User: The target is a DUF2809 domain-containing protein: MNRVALGFVLAMAYNSSILIFSKGLSGNLGAIDPLFSPNGCIGVLLWGLAYLALARSYADAPAVALVFALEKLFYGCHWLLWLKDHGGQLAEIRAADPLAGFFYSTYGSGDLVFMVFFGWVAWQHRHPKQANTSS

The starting nanobody, numbered sequentially rather than by an antibody scheme, is: EVQLVESGGGLVQPGGSLRLSCAASGYIDDKTTLGWYRQAPGKGREFVAAIFTPNGTLYADSVKGRFTISRDNSKNTVYLQMNSLRAEDTAVYYCAARKNYIGAETYWGQGTQVTVSS

Here is the predicted structure of the unmutated complex.
Amino acid sequence: MNRVALGFVLAMAYNSSILIFSKGLSGNLGAIDPLFSPNGCIGVLLWGLAYLALARSYADAPAVALVFALEKLFYGCHWLLWLKDHGGQLAEIRAADPLAGFFYSTYGSGDLVFMVFFGWVAWQHRHPKQANTSS
Amino acid sequence: EVQLVESGGGLVQPGGSLRLSCAASGYIDDKTTLGWYRQAPGKGREFVAAIFTPNGTLYADSVKGRFTISRDNSKNTVYLQMNSLRAEDTAVYYCAARKNYIGAETYWGQGTQVTVSS
Repeated sequence: MNRVALGFVLAMAYNSSILIFSKGLSGNLGAIDPLFSPNGCIGVLLWGLAYLALARSYADAPAVALVFALEKLFYGCHWLLWLKDHGGQLAEIRAADPLAGFFYSTYGSGDLVFMVFFGWVAWQHRHPKQANTSS
Repeated sequence: EVQLVESGGGLVQPGGSLRLSCAASGYIDDKTTLGWYRQAPGKGREFVAAIFTPNGTLYADSVKGRFTISRDNSKNTVYLQMNSLRAEDTAVYYCAARKNYIGAETYWGQGTQVTVSS
């Protein structure tokens, strides 16, 4: 498996870890931020499956890799804003649910790393080789 | 400055119920986390429950399903309904308030005693 394909698999694994932090979609993540309601967590899992689906075809679909970069950017930016506005709540979150506390302390940093990875993939493959039919 | 005054503590038998109240003065808005902590004799202060805005509530595992935290913004008051009380719930209960942003100070009440005994 080449290194780029491995990056897509690692991104899928990263998203799948939400099953641990949400305690099987029954946890407190949605009570803290509706973005991670059970339906929101299912959405995160579906994005992870999409990363896996592109792991061996990314060179043919750079626009999809760009969408993944934008999706990760959304979560990373949302996380930074949440920390600014709600970061003082982390003490209570950790006391009630240590896994949720760890999740809200860290999740967006990984998302920003994968945003850079997906953006790099999209950039490297932005111009597929084409034979123009003009002339 | 925020001042918090707890009330409603007392002696109750196991299986009984109590409702604690915490009246707040000063800045209690929808960007403030309100919560209850407790301290048993010889123990550290431990988290019991908190109200988060806009999203809801969190509870310590030891009280989940038995205690309910609620808030009445018109009275600037937070409540802790304690049902199915056990001897291990015996403690001084403290109300706490903190603005949601990072670095905000925590304001504490003076505490109210809850004793669960036969």

Advisor: Nothing here is measured in a lab; every structure and every effect is a computed prediction.

User: How is the thermodynamic favourability of binding affected by the binder mutations L58H+Y59F?

Advisor: It is predicted to drop sharply. Binder L58 rests against target N28, I32, I93 and A96, while binder Y59 only grazes A96. The mutant cannot be placed reliably, but polar histidine plausibly suits this largely hydrophobic patch poorly.

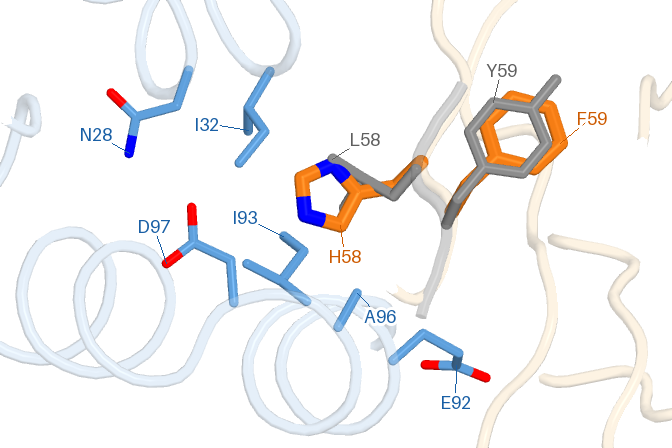
L58H+Y59F near target I32, I93 and A96, with old side chains gray, new ones orange and target residues blue. These views use one predicted model apiece and draw its polar contacts as dashes; the description keeps to bonds found in a majority of the models.

User: Rate N100S+I102Y as positive, negative, or null for affinity.

Advisor: Negative, the prediction says. Binder N100 hydrogen-bonds to target Q89 and the backbone of G87 and G88. Serine keeps only the G88 bond and adds one to target D85, perhaps a poor trade. Tyrosine touches target G87 as isoleucine does.

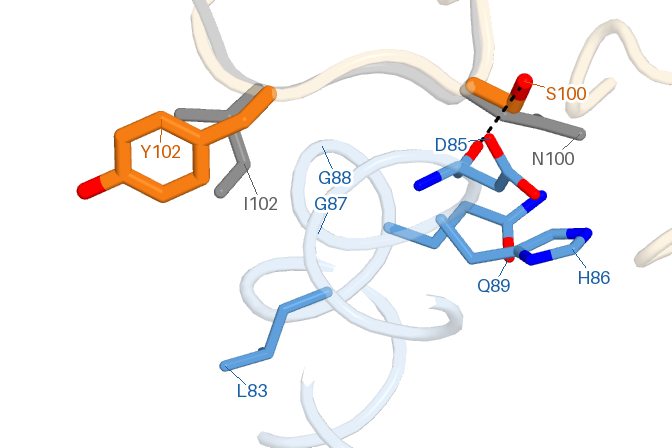
N100S+I102Y beside target D85, G87, G88 and Q89.

User: Is the T53S+I102L mutant a stronger binder?

Advisor: Yes, it is predicted to be stronger, and it becomes the template, the design that further mutations build on. Binder L102 keeps the contact with target G87 and adds a backbone hydrogen bond to K84, while binder Y101 gains one to target D85. Neither residue at binder position 53 makes a lasting contact, so leucine may be seating the CDR3 loop better, though its effect is not isolated.

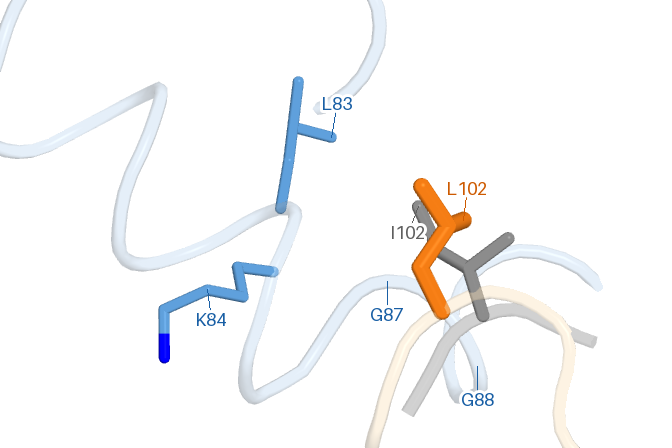
I102L beside target K84 and G87.

User: If T33I+L102Q were made, would you call the result a stronger or weaker binder?

Advisor: Much weaker, as modelled. Binder I33 makes fuller contact with target Q89 and E92, but two backbone bonds vanish, from binder 102 to target K84 and from binder N100 to target G87. A loosened CDR3 may outweigh the extra packing.

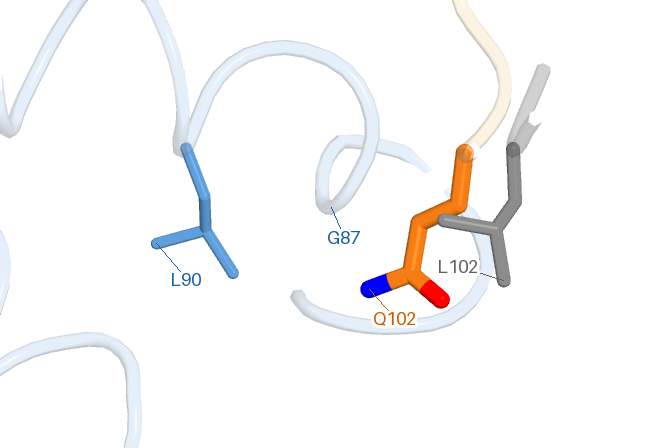
L102Q near target G87 and L90, with the old binder overlaid on the new pose.

User: What happens to affinity when R98Q+L102I is introduced?

Advisor: Predicted affinity falls steeply. Binder R98 forms a salt bridge with target E92 and a hydrogen bond to the G88 backbone. The mutant has no dependable structure, but neutral glutamine cannot supply that charge pairing, and L102I reverses part of the earlier improved pair.

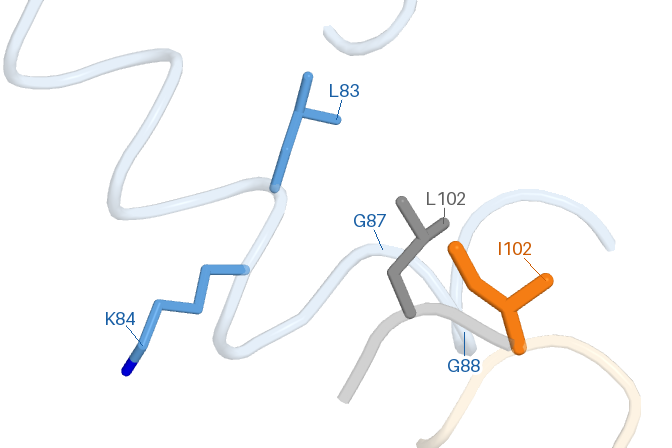
L102I beside target K84 and G87.

User: Following T33I+N100T, how does the binder compare with the template?

Advisor: It is expected to bind far worse. Binder T100 trades hydrogen bonds with target G87 and Q89 for ones with D85 and H86. Binder I33 leans on target Q89, and binder A50 loses target E92. As with N100S, new bonds do not seem to replace the original ones.

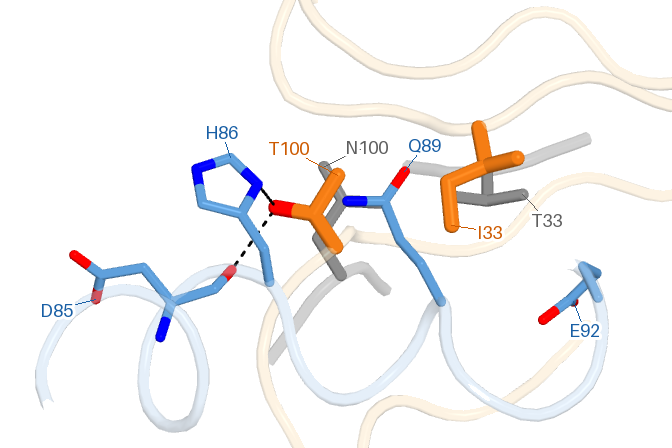
T33I+N100T among target D85, H86, Q89 and E92.

User: How does L58F+N100D affect the favourability of binding?

Advisor: Computed favourability goes down a lot. No trustworthy binding arrangement emerges, so any reason is inference. Phenylalanine may crowd leucine's place against target I93 and A96, and aspartate brings a negative charge near target D85.

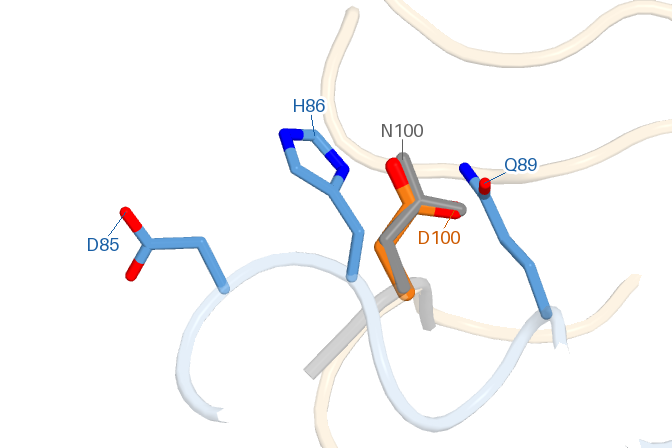
N100D near target D85, H86 and Q89.

User: Is R98K+Y101Q positive, negative, or null for affinity?

Advisor: Negative, as predicted. Lysine retains arginine's links to target G88 and E92, and glutamine retains the backbone bond to target D85, so the contacts don't explain the decline. Arginine's broad, flat charged group or tyrosine's ring may contribute something subtler.

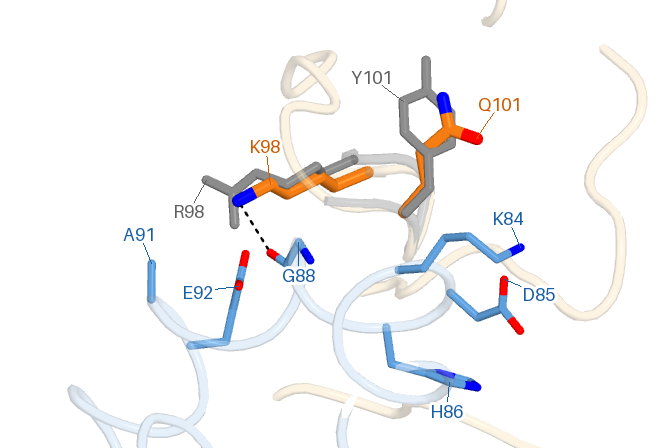
R98K+Y101Q beside target D85, G88 and E92.

User: Is the N100Q+Y101W mutant a stronger binder?

Advisor: No, it is modelled as weaker. The longer binder Q100 reaches target D85 but gives up hydrogen bonds to G87 and Q89. Binder positions 101 and 102 lose their backbone bonds to target D85 and K84, suggesting that the larger side chains disturb the loop's fit.

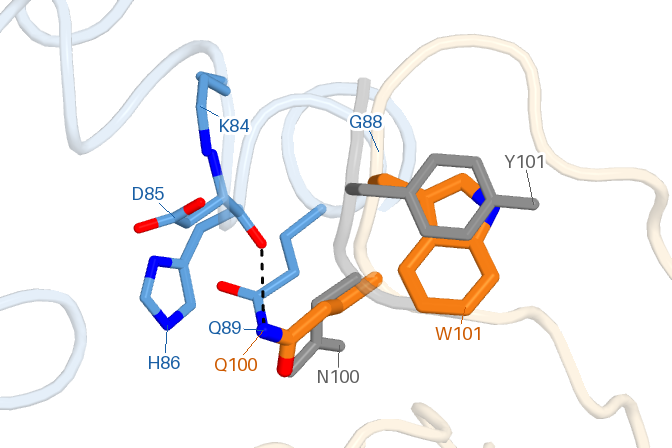
N100Q+Y101W near target K84, D85 and Q89.

User: Would you call F52Q+L58I stronger or weaker?

Advisor: Far weaker, by prediction. Binder F52 lies against target Q89, E92 and I93, whereas glutamine keeps only Q89. At binder 58, isoleucine keeps target A96 but loses N28 and I93. Both positions thus let go of I93, a loss of hydrophobic contact that a new hydrogen bond from binder Y37 to target E92 apparently cannot offset.

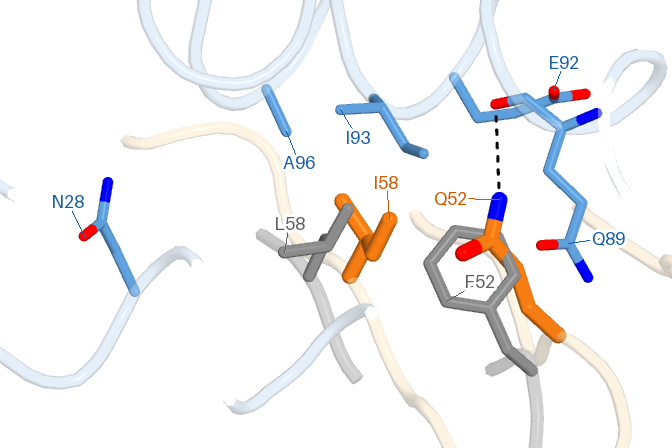
F52Q+L58I facing target Q89, E92, I93 and A96.

User: What happens to affinity with T33S+F52M?

Advisor: Computed affinity falls. Serine hydrogen-bonds to target Q89, and methionine still reaches Q89 and I93, but binder positions 50 and 52 both lose contact with target E92. Flexible methionine may support this helix less well than the ring does.

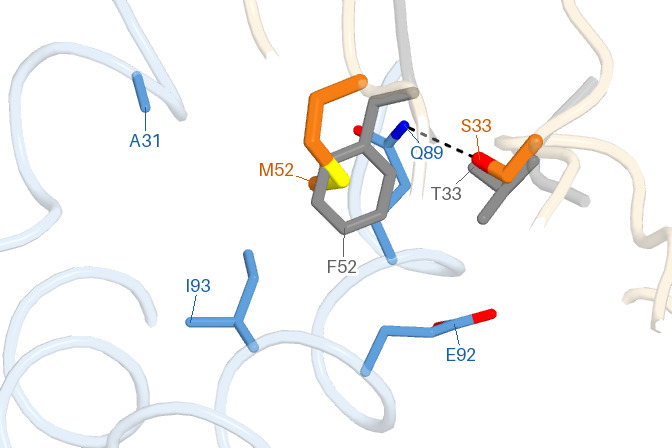
T33S+F52M beside target Q89, E92 and I93.

User: After R98N+Y101I, how does binding compare with the template?

Advisor: It is predicted to be much worse, with no reliable placement on the target. Asparagine is short and uncharged, so losing the salt bridge to target E92 is a likely cause. Isoleucine could also disturb the backbone bond to target D85.

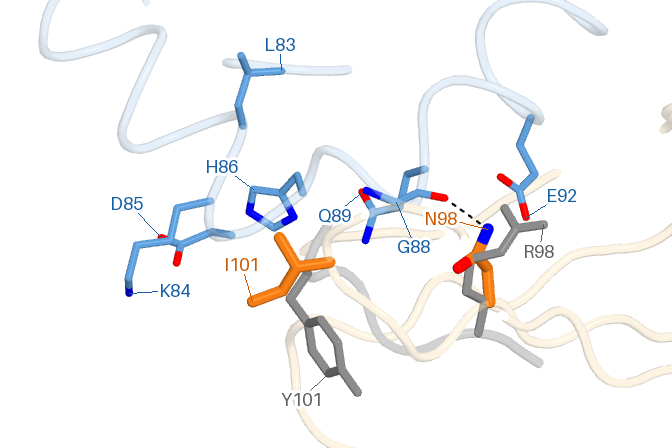
R98N+Y101I near target D85, G88 and E92.

User: How is the favourability of binding affected by F52I+S53D?

Advisor: It goes up in the prediction, and both mutations join the template. Binder D53 hydrogen-bonds to and rests against target H86, where serine has no consistent partner. Binder I52 touches target I32 and Q89, leaving E92 and I93, while binder Y37 and L58 pick up target E92. Aspartate is a good partner for histidine, but neither mutation can be credited alone.

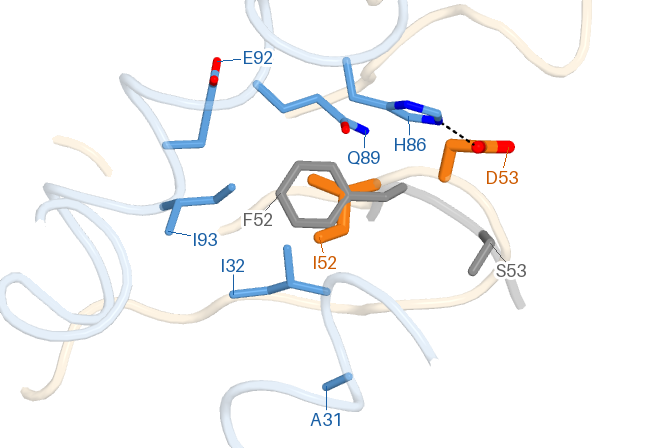
F52I+S53D among target I32, H86 and Q89.

User: Rate G56V+T57P for affinity.

Advisor: Positive, as computed, so both enter the template. Valine only brushes target A31, as glycine does, and neither residue at binder 57 holds a contact. Binder I52 switches from target I32 to I93. The contacts leave the gain largely unexplained, though removing glycine and adding proline may stiffen CDR2 in a useful shape.

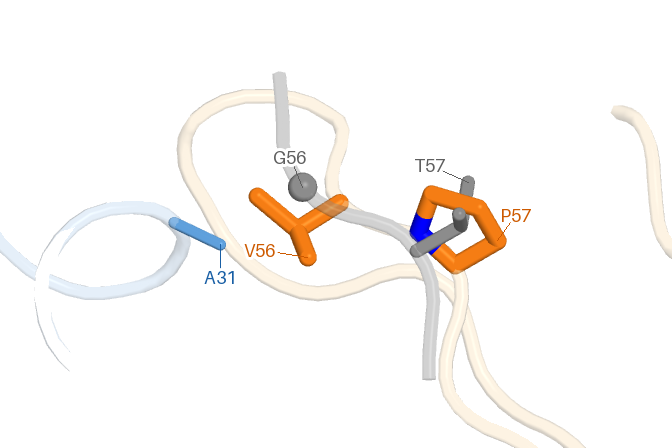
G56V+T57P near target A31.

User: Is the N100L+L102Q mutant a stronger binder?

Advisor: No, it is expected to be much weaker. Binder L100 touches target G88 and Q89 but lacks asparagine's backbone bonds to G87 and G88, and binder Q102 loses target K84 and G87. Side chains probably matter here by positioning the backbone.

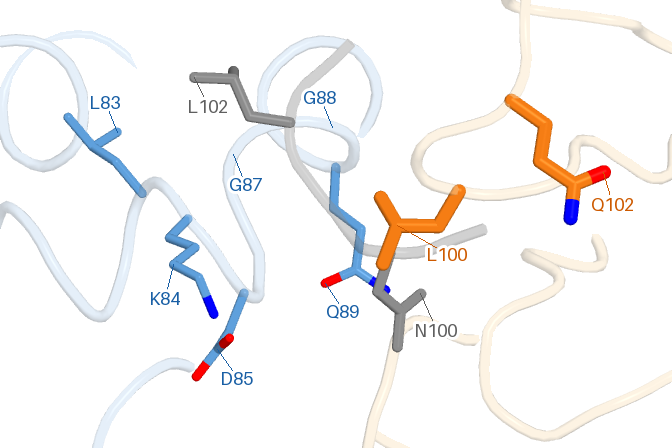
N100L+L102Q beside target K84, G87, G88 and Q89.

User: Would L58Y+R98T make a stronger or weaker binder?

Advisor: Much weaker, the prediction indicates, and its position on the target is uncertain. Threonine cannot form the salt bridge with target E92, and tyrosine may be too bulky for leucine's seat on target E92, I93 and A96.

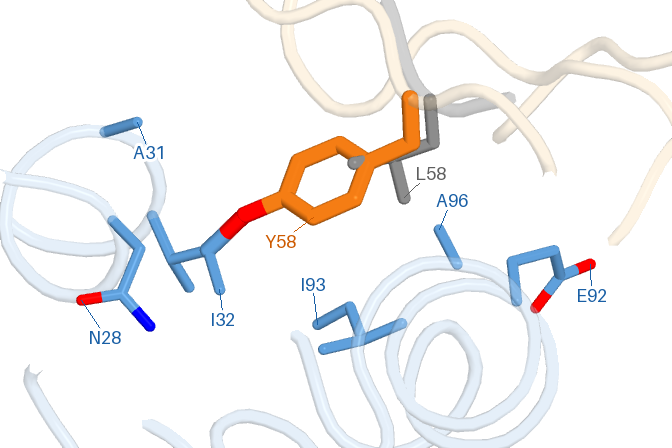
L58Y facing target E92, I93 and A96.

User: What happens to affinity when T33G+R98H is introduced?

Advisor: Modelled affinity falls sharply. Glycine loses the hydrogen bond to target Q89, and histidine touches target A91 and E92 without the salt bridge or G88 bond. The binder shifts and its N100 loses both backbone bonds, suggesting that these anchors depend on one another.

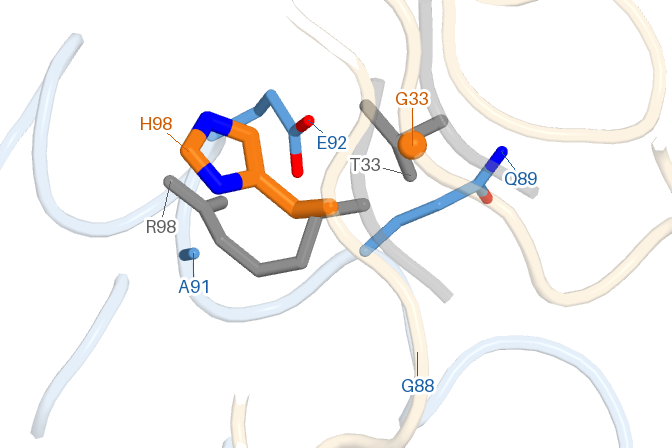
T33G+R98H near target G88, Q89, A91 and E92, with the old binder overlaid on the new pose.

User: Which design is best overall?

Advisor: The one carrying F52I+T53D+G56V+T57P+I102L, predicted to bind far better than the start: EVQLVESGGGLVQPGGSLRLSCAASGYIDDKTTLGWYRQAPGKGREFVAAIIDPNVPLYADSVKGRFTISRDNSKNTVYLQMNSLRAEDTAVYYCAARKNYLGAETYWGQGTQVTVSS

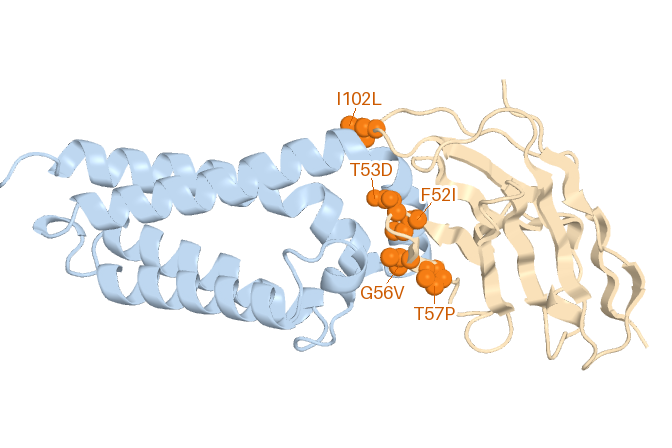
The final complex, with the target pale blue, the binder pale orange and side chains that differ from the start as orange spheres.

User: What does this target want from a binder?

Advisor: The predictions favor arginine at binder 98, linking target E92 and G88, and a CDR3 whose N100, Y101 and L102 make backbone bonds to target K84, G87 and G88. They favor hydrophobic side chains at binder F47, A50, I52 and L58 along the target helix from Q89 to A96. Polar partners complete the interface: binder T33 for target Q89, binder Y37 for target E92 and binder D53 for target H86. Binder V56 and P57 may help through loop shape.

Because the mutations come in pairs, individual blame is uncertain. Still, the predictions argue against glutamine at binder 102 and against replacing binder L58, R98 or N100, even with close chemical relatives.